The target is a DUF35 domain-containing protein with this sequence: MVIERGRPWWQGTEAGDLDEYLRAFSHGQVCAAVHARCEGCDGSVFGVSVDADNGYAERRCVRCGATHVMLDSAEAAGDADVGEAACPCGGEEFEVAVGFAERVDGELGWVFVGLRCTADGVLGIYLDWKIDYLPSRQLLELV

The starting design is a 64-residue minibinder: MRSVRIARIVERGNRLILQVQIFEDGKFIASQNLIVKKKYVKDGYVYFYIYDDGEKKFYKQKIR

The predicted pose of the binder on its target:
Amino acid sequence: MVIERGRPWWQGTEAGDLDEYLRAFSHGQVCAAVHARCEGCDGSVFGVSVDADNGYAERRCVRCGATHVMLDSAEAAGDADVGEAACPCGGEEFEVAVGFAERVDGELGWVFVGLRCTADGVLGIYLDWKIDYLPSRQLLELV
Amino acid sequence: MRSVRIARIVERGNRLILQVQIFEDGKFIASQNLIVKKKYVKDGYVYFYIYDDGEKKFYKQKIR
Repeated sequence: MVIERGRPWWQGTEAGDLDEYLRAFSHGQVCAAVHARCEGCDGSVFGVSVDADNGYAERRCVRCGATHVMLDSAEAAGDADVGEAACPCGGEEFEVAVGFAERVDGELGWVFVGLRCTADGVLGIYLDWKIDYLPSRQLLELV
Repeated sequence: MRSVRIARIVERGNRLILQVQIFEDGKFIASQNLIVKKKYVKDGYVYFYIYDDGEKKFYKQKIR
């Protein structure tokens, strides 16, 4: 079933457009965006599997096939019921950036998984969750 | 006042992909793409959460 009720929505022509989108979505609360790169081959395009109920996100490099469980979500892997992220256009390959919002104490308070569809440029937050522990800033290295 | 509208729905297996438009005082500010399990669809409504200023807010929206 496909239902479409019209525009607007955000589209970007490059991965960097995710930064503006993440800031706008969060009303400026996102203070940093970190773009995913494949550690093995330096690729920047991924398939993504998520379970929003359990806070699980995993990216798979389309170039080399390497997988990476994102952020702190590995703890949810045993309970995860994952679905593959797909753009409303049908595209399943994305550029990925994580937006980070800080708490008042300087620790990270929220993470937003932003995807740009490589087929049509549509930008979306596909998953987000609260961070309420410390230390939390190590998550900046786990995109 | 923030409001939401479902702009697109695409069925994929046992999931729906929702593209949701978010408005603040009638002005479009962003869209969010959600992957929703079909168990959260009942009686022509879909149930989901959207981030809003430090918390997730619950929505029930008609989809027919």

Nothing here has been measured at the bench: the structures and all effects on binding are a model's predictions.

Round 1 makes R15H and K56Y in the starting design, our first parent, and it would seem that they leave predicted affinity far lower. In the parent, R15 forms a salt bridge with target D81 and hydrogen-bonds to the backbone of D81 and V82, while binder K56 lies against target W110. The variant cannot be placed reliably, so neither mutation can be singled out, and both are dropped.

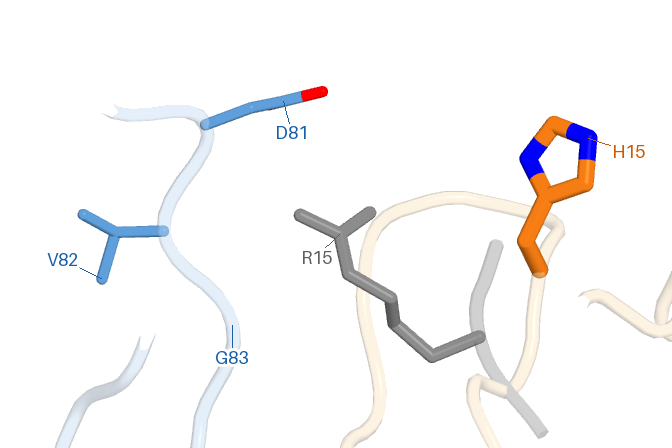
R15H beside target D81, V82 and G83, with the old side chain gray, the new one orange and the target's residues blue. Throughout, dashed lines are the polar contacts of just the one model drawn; the text counts only contacts that most of the models share.

Round 2 brings E11F and I35L, and the direction of modelled binding is steeply downward. Binder E11, on strand 1, pairs its backbone with target M1, and binder I35, on strand 3, sits against target V50, A85 and Y126. Leucine's different branching might fit that patch poorly, but there is no dependable complex to check this against. The parent stays.

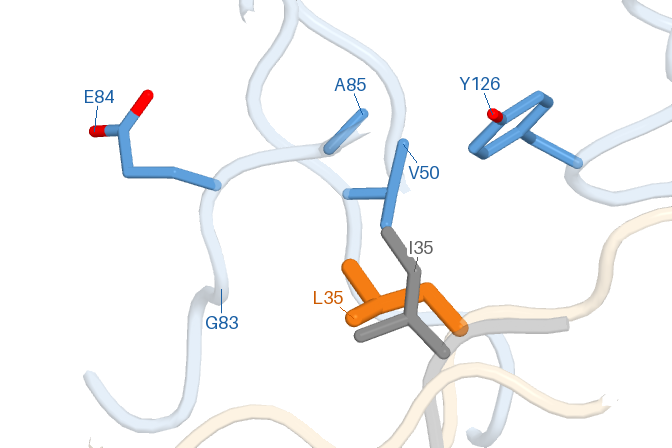
I35L among target V50, G83, E84, A85 and Y126.

After A7K and E11W in round 3, predicted binding deteriorates severely. Both original residues make backbone hydrogen bonds along the target's N-terminus, A7 with target R5 and E11 with target M1. Bulkier side chains may disturb that pairing, although the variant's position is too uncertain to say. Neither is kept.

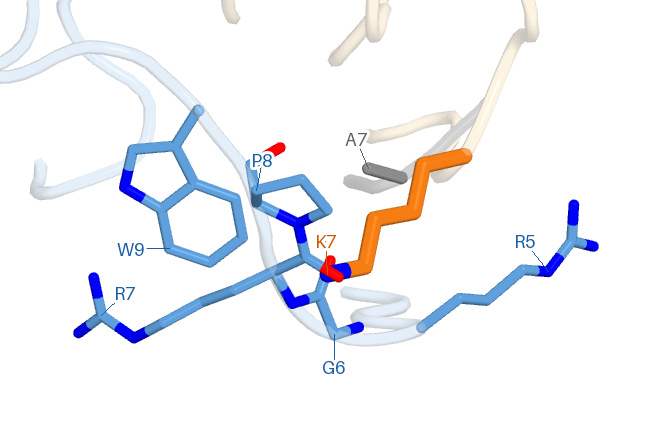
A7K, laid onto the parent's pose, near target R5, G6, R7, P8 and W9.

With N33F and Y51W in round 4, the modelled interaction is reinforced. Binder position 33 gives up a hydrogen bond to target Y126 but keeps its backbone pairing with I125, and its new ring touches P88, V122, G124 and Y126. At binder position 51, on strand 4, tryptophan trades a hydrogen bond to target Q29 for packing, retains W110 and F112, and reaches F25 and S26. Broader nonpolar contact probably outweighs the lost polar bonds, though the credit cannot be divided. Both mutations enter the parent.

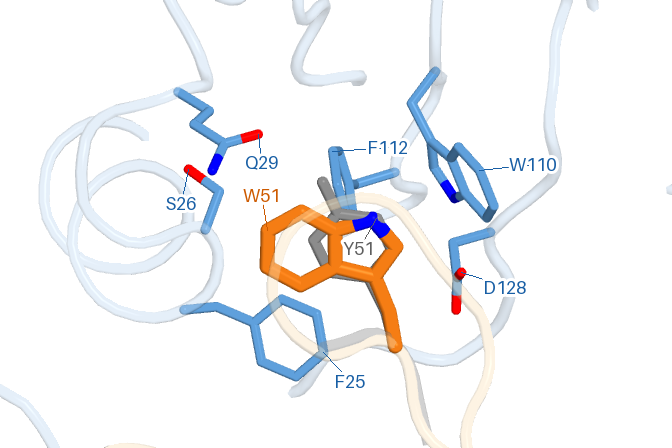
Y51W with target F25, S26, Q29, W110, F112 and D128.

What happens in round 5, with R15W, F28V and K37R, is that predicted binding goes down sharply. The mutations remove R15's salt bridge to target D81, shrink the side chain resting on target W10, and reshape the cation paired with target D51 and D53. Any of these could matter, and no trustworthy arrangement emerges to tell them apart. The parent is unchanged.

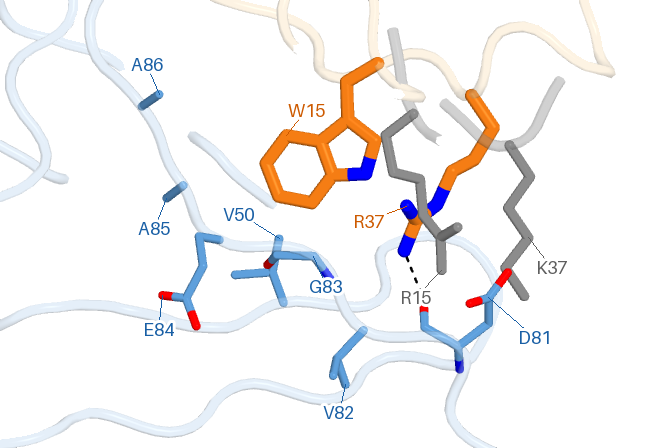
K37R and R15W near target V50 and the stretch from D81 to A86.

Round 6 combines V10I with R15H, which would seem to leave computed affinity higher. Binder V10 had no consistent partner in the parent, whereas the longer isoleucine reaches target P88. Binder H15 stays against target G83 but loses arginine's bonds to D81. Both mutations carry forward. That salt bridge therefore looks dispensable here, which casts suspicion on K56Y in round 1, although the parent was different then.

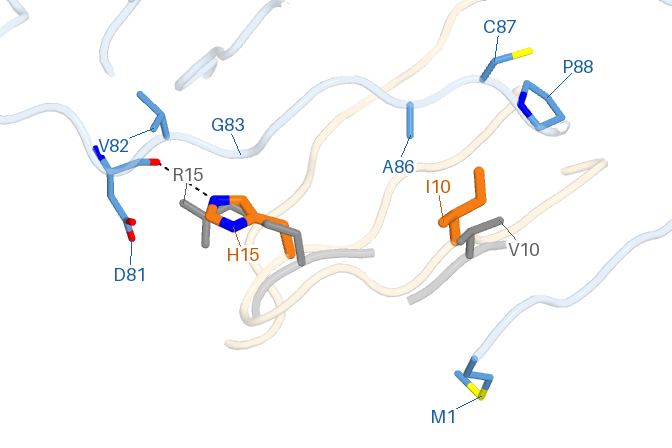
R15H and V10I with target D81, V82, G83, A86, C87 and P88.

For round 7, E11Q and F33L, the short version is that predicted binding heads downward. Binder L33 still touches target P88, G124 and Y126, but its backbone pairing with I125 disappears, as does that between binder position 11 and target M1. A few contacts appear elsewhere, apparently too little to offset the loosened backbone pairing. The parent keeps E11 and F33.

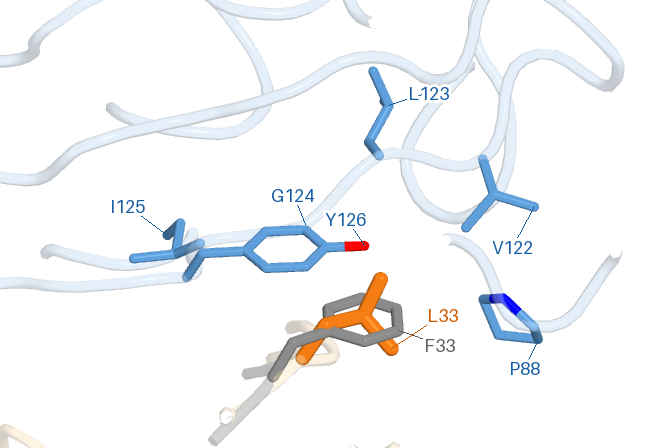
F33L against target P88 and the strand from V122 to Y126.

Modelled binding after round 8's I9K and R64F deteriorates greatly. Binder I9 shares a backbone hydrogen bond with target I3, which lysine fails to maintain, and binder position 64 has no lasting contact in either form. Losing a beta-branched residue may unsettle strand 1, but the contacts hardly explain so large a drop. Both mutations are discarded.

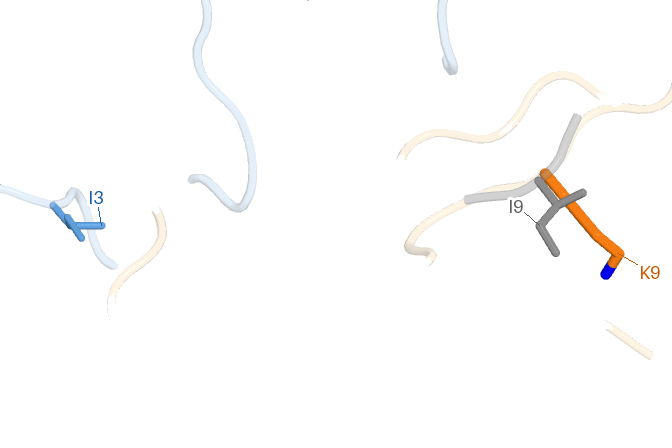
I9K next to target I3.

Owing to A7V, I9T and R12Q in round 9, the predicted interaction is undermined. Binder positions 7 and 9 lose their backbone bonds to target R5 and I3. Binder Q12 finds the backbone of target E84, but being neutral it cannot replace arginine's salt bridge to E92. The cost could lie in strand pairing, charge or both, and the parent stands.

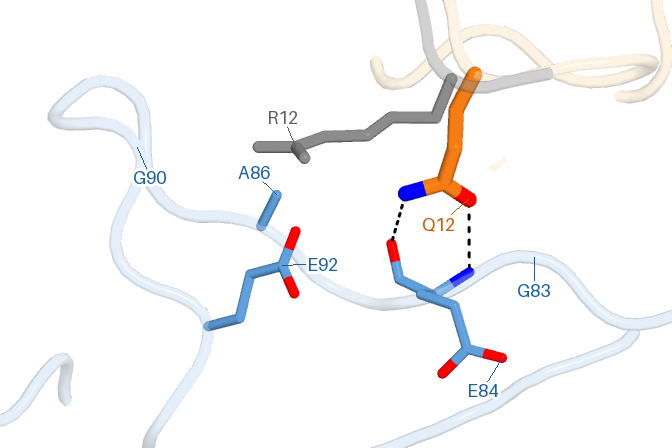
R12Q among target G83, E84, A86, G90 and E92.

Round 10 introduces A30M and S31Q, and what happens to computed binding is that it goes up. Binder A30 touched target Y21 and F25; methionine keeps both and extends to W10 and A24. Binder Q31 preserves the backbone bond to target Y21, lies against W9 and W10, and hydrogen-bonds to the backbones of W10 and L123. Together the longer side chains seem to fill space between the target's helix and its tryptophan-bearing loop. This becomes the parent.

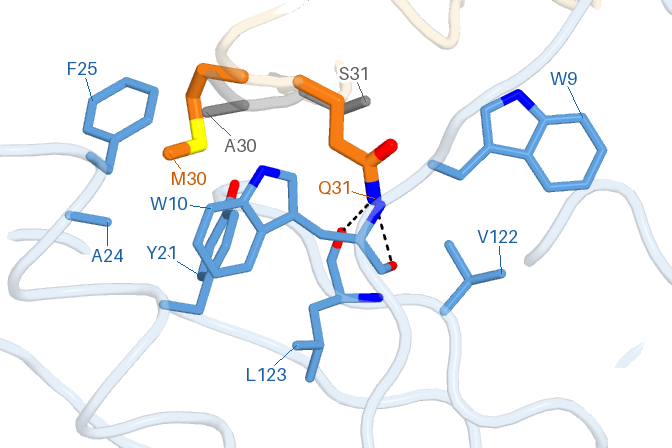
S31Q and A30M with target W9, W10, Y21, A24, F25, V122 and L123.

It would seem that Q21M and E55K, in round 11, leave predicted affinity about where it was. Binder position 21 exchanges a hydrogen bond to the backbone of target P8 for packing against P8 and W9, plausibly an even trade. Binder position 55 only grazes target W110 with either charge. The parent is retained.

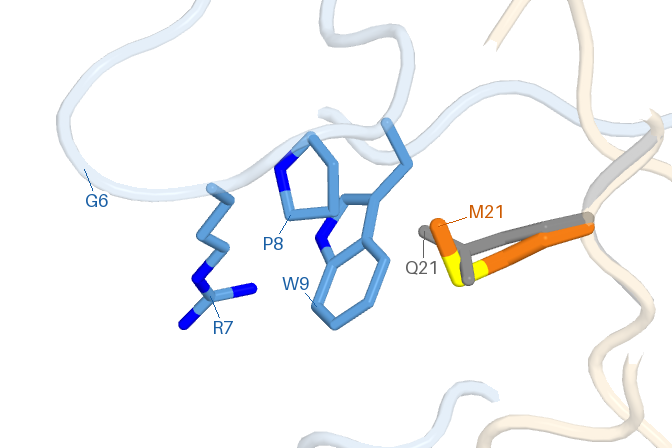
Q21M beside target G6, R7, P8 and W9.

Round 12 makes I17V, F28Y and I29V, and in sum modelled binding moves upward. The local contacts do not explain it: binder Y28 covers target P8, W9 and W10 as phenylalanine did, binder V29 keeps the backbone bond to target W10, and binder V17 has only glancing contact where isoleucine rested on target A85 and A86. A small resettling may be responsible, since binder R12 gains a salt bridge to target E84 and binder D53 a hydrogen bond to target H27. All three mutations are kept.

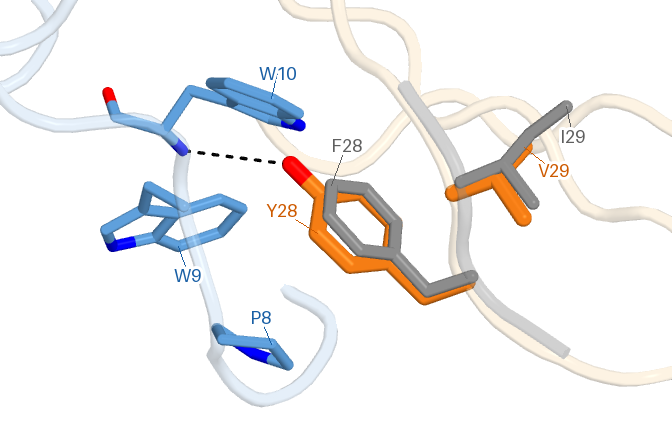
F28Y and I29V alongside target P8, W9 and W10.

Following Q19N and I35V in round 13, predicted binding deteriorates. Binder N19 keeps target P88 and adds W9, but binder V35 holds only target V50 and G83, no longer reaching A85 and Y126. Binder R12 also loses its bridge to target E84. Valine may be too short for this patch, though the pair does not isolate it. The parent stays as it is.

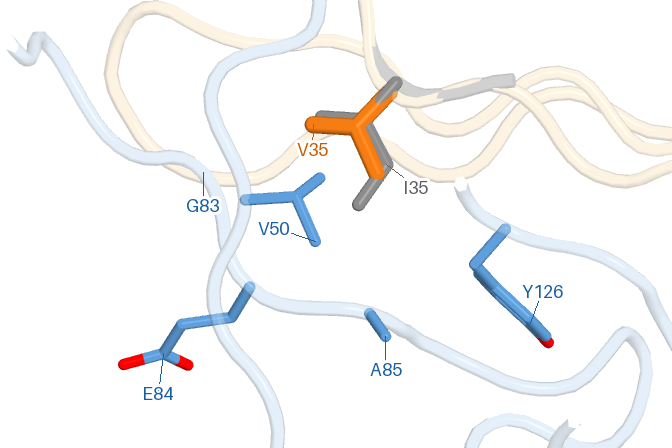
I35V among target V50, G83, E84, A85 and Y126.

As a result of Q19T and K56S in round 14, the modelled interaction is badly undermined. Binder T19 retains target P88 and picks up W9. On strand 5, binder K56 lay along target W110 and bonded to both the carboxylate and backbone of D128, whereas serine merely brushes W110. Losing lysine's length and charge is the likelier cause, although both rounds that alter position 19 also cost binder R12 its bridge to target E84. Neither mutation is adopted.

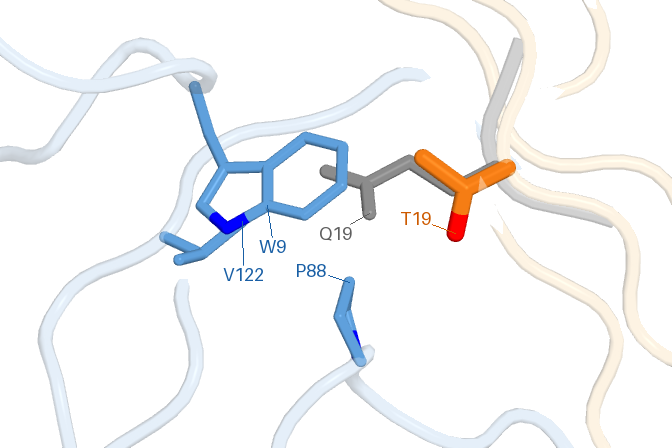
Q19T near target W9, P88 and V122.

What I9V and K37P do in round 15 is send predicted binding down. Binder position 9 has no persistent contact before or after. Binder K37, however, forms salt bridges with target D51 and D53, and proline loses both, scarcely reaching even D81. Removing a cation from this acidic patch probably hurts, and proline may also strain strand 3. The parent is kept.

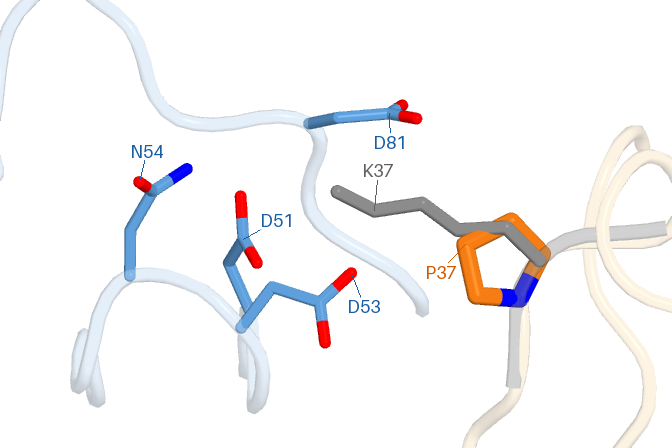
K37P facing target D51, D53, N54 and D81.

Round 16 pairs Y28I with F33K, which appear to leave computed affinity far lower. The parent's Y28 covers target P8, W9 and W10, and its F33 covers target P88, V122, G124 and Y126. The variant has no reliable placement, but removing both rings and putting a charge on a largely nonpolar surface would plausibly be costly. Both mutations are dropped.

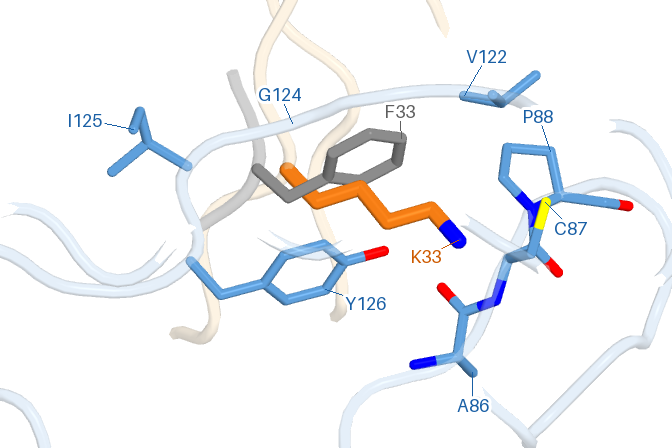
F33K, laid onto the parent's pose, near target P88, V122, G124, I125 and Y126.

The best design comes from round 12. It carries V10I, R15H, I17V, F28Y, I29V, A30M, S31Q, N33F and Y51W, and is predicted to bind far better than the start: MRSVRIARIIERGNHLVLQVQIFEDGKYVMQQFLIVKKKYVKDGYVYFYIWDDGEKKFYKQKIR

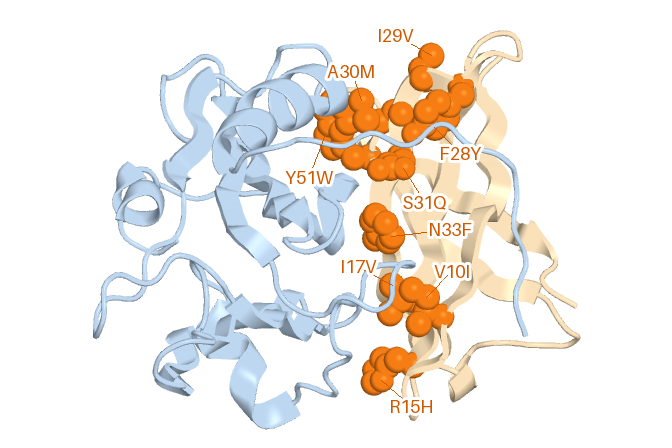
The whole final complex, with the target pale blue, the binder pale orange and the side chains that differ from the start as orange spheres.

The predictions favor a binder whose strand 3 carries much of the interface, with backbone hydrogen bonds to target W10, Y21 and I125. Along it they favor an aromatic at 28 over target P8, W9 and W10, methionine at 30 against the target helix, and glutamine at 31, which both packs and hydrogen-bonds. Phenylalanine at 33 suits target P88 and Y126, and isoleucine at 35 spans target V50, A85 and Y126. On other binder strands, tryptophan at 51 covers target F25, W110 and F112, and isoleucine at 10 reaches target P88.

Around this core, the predictions favor positive charges facing target acids: binder R12 toward E84 and E92, binder K37 toward D51 and D53, and binder K56 toward D128. They argue against removing those charges, replacing the rings at 28 and 33, swapping out isoleucine at 35, or disturbing strand 1 with bulky residues at 7 and 11. Since every round changes several residues, each single-position preference remains an inference.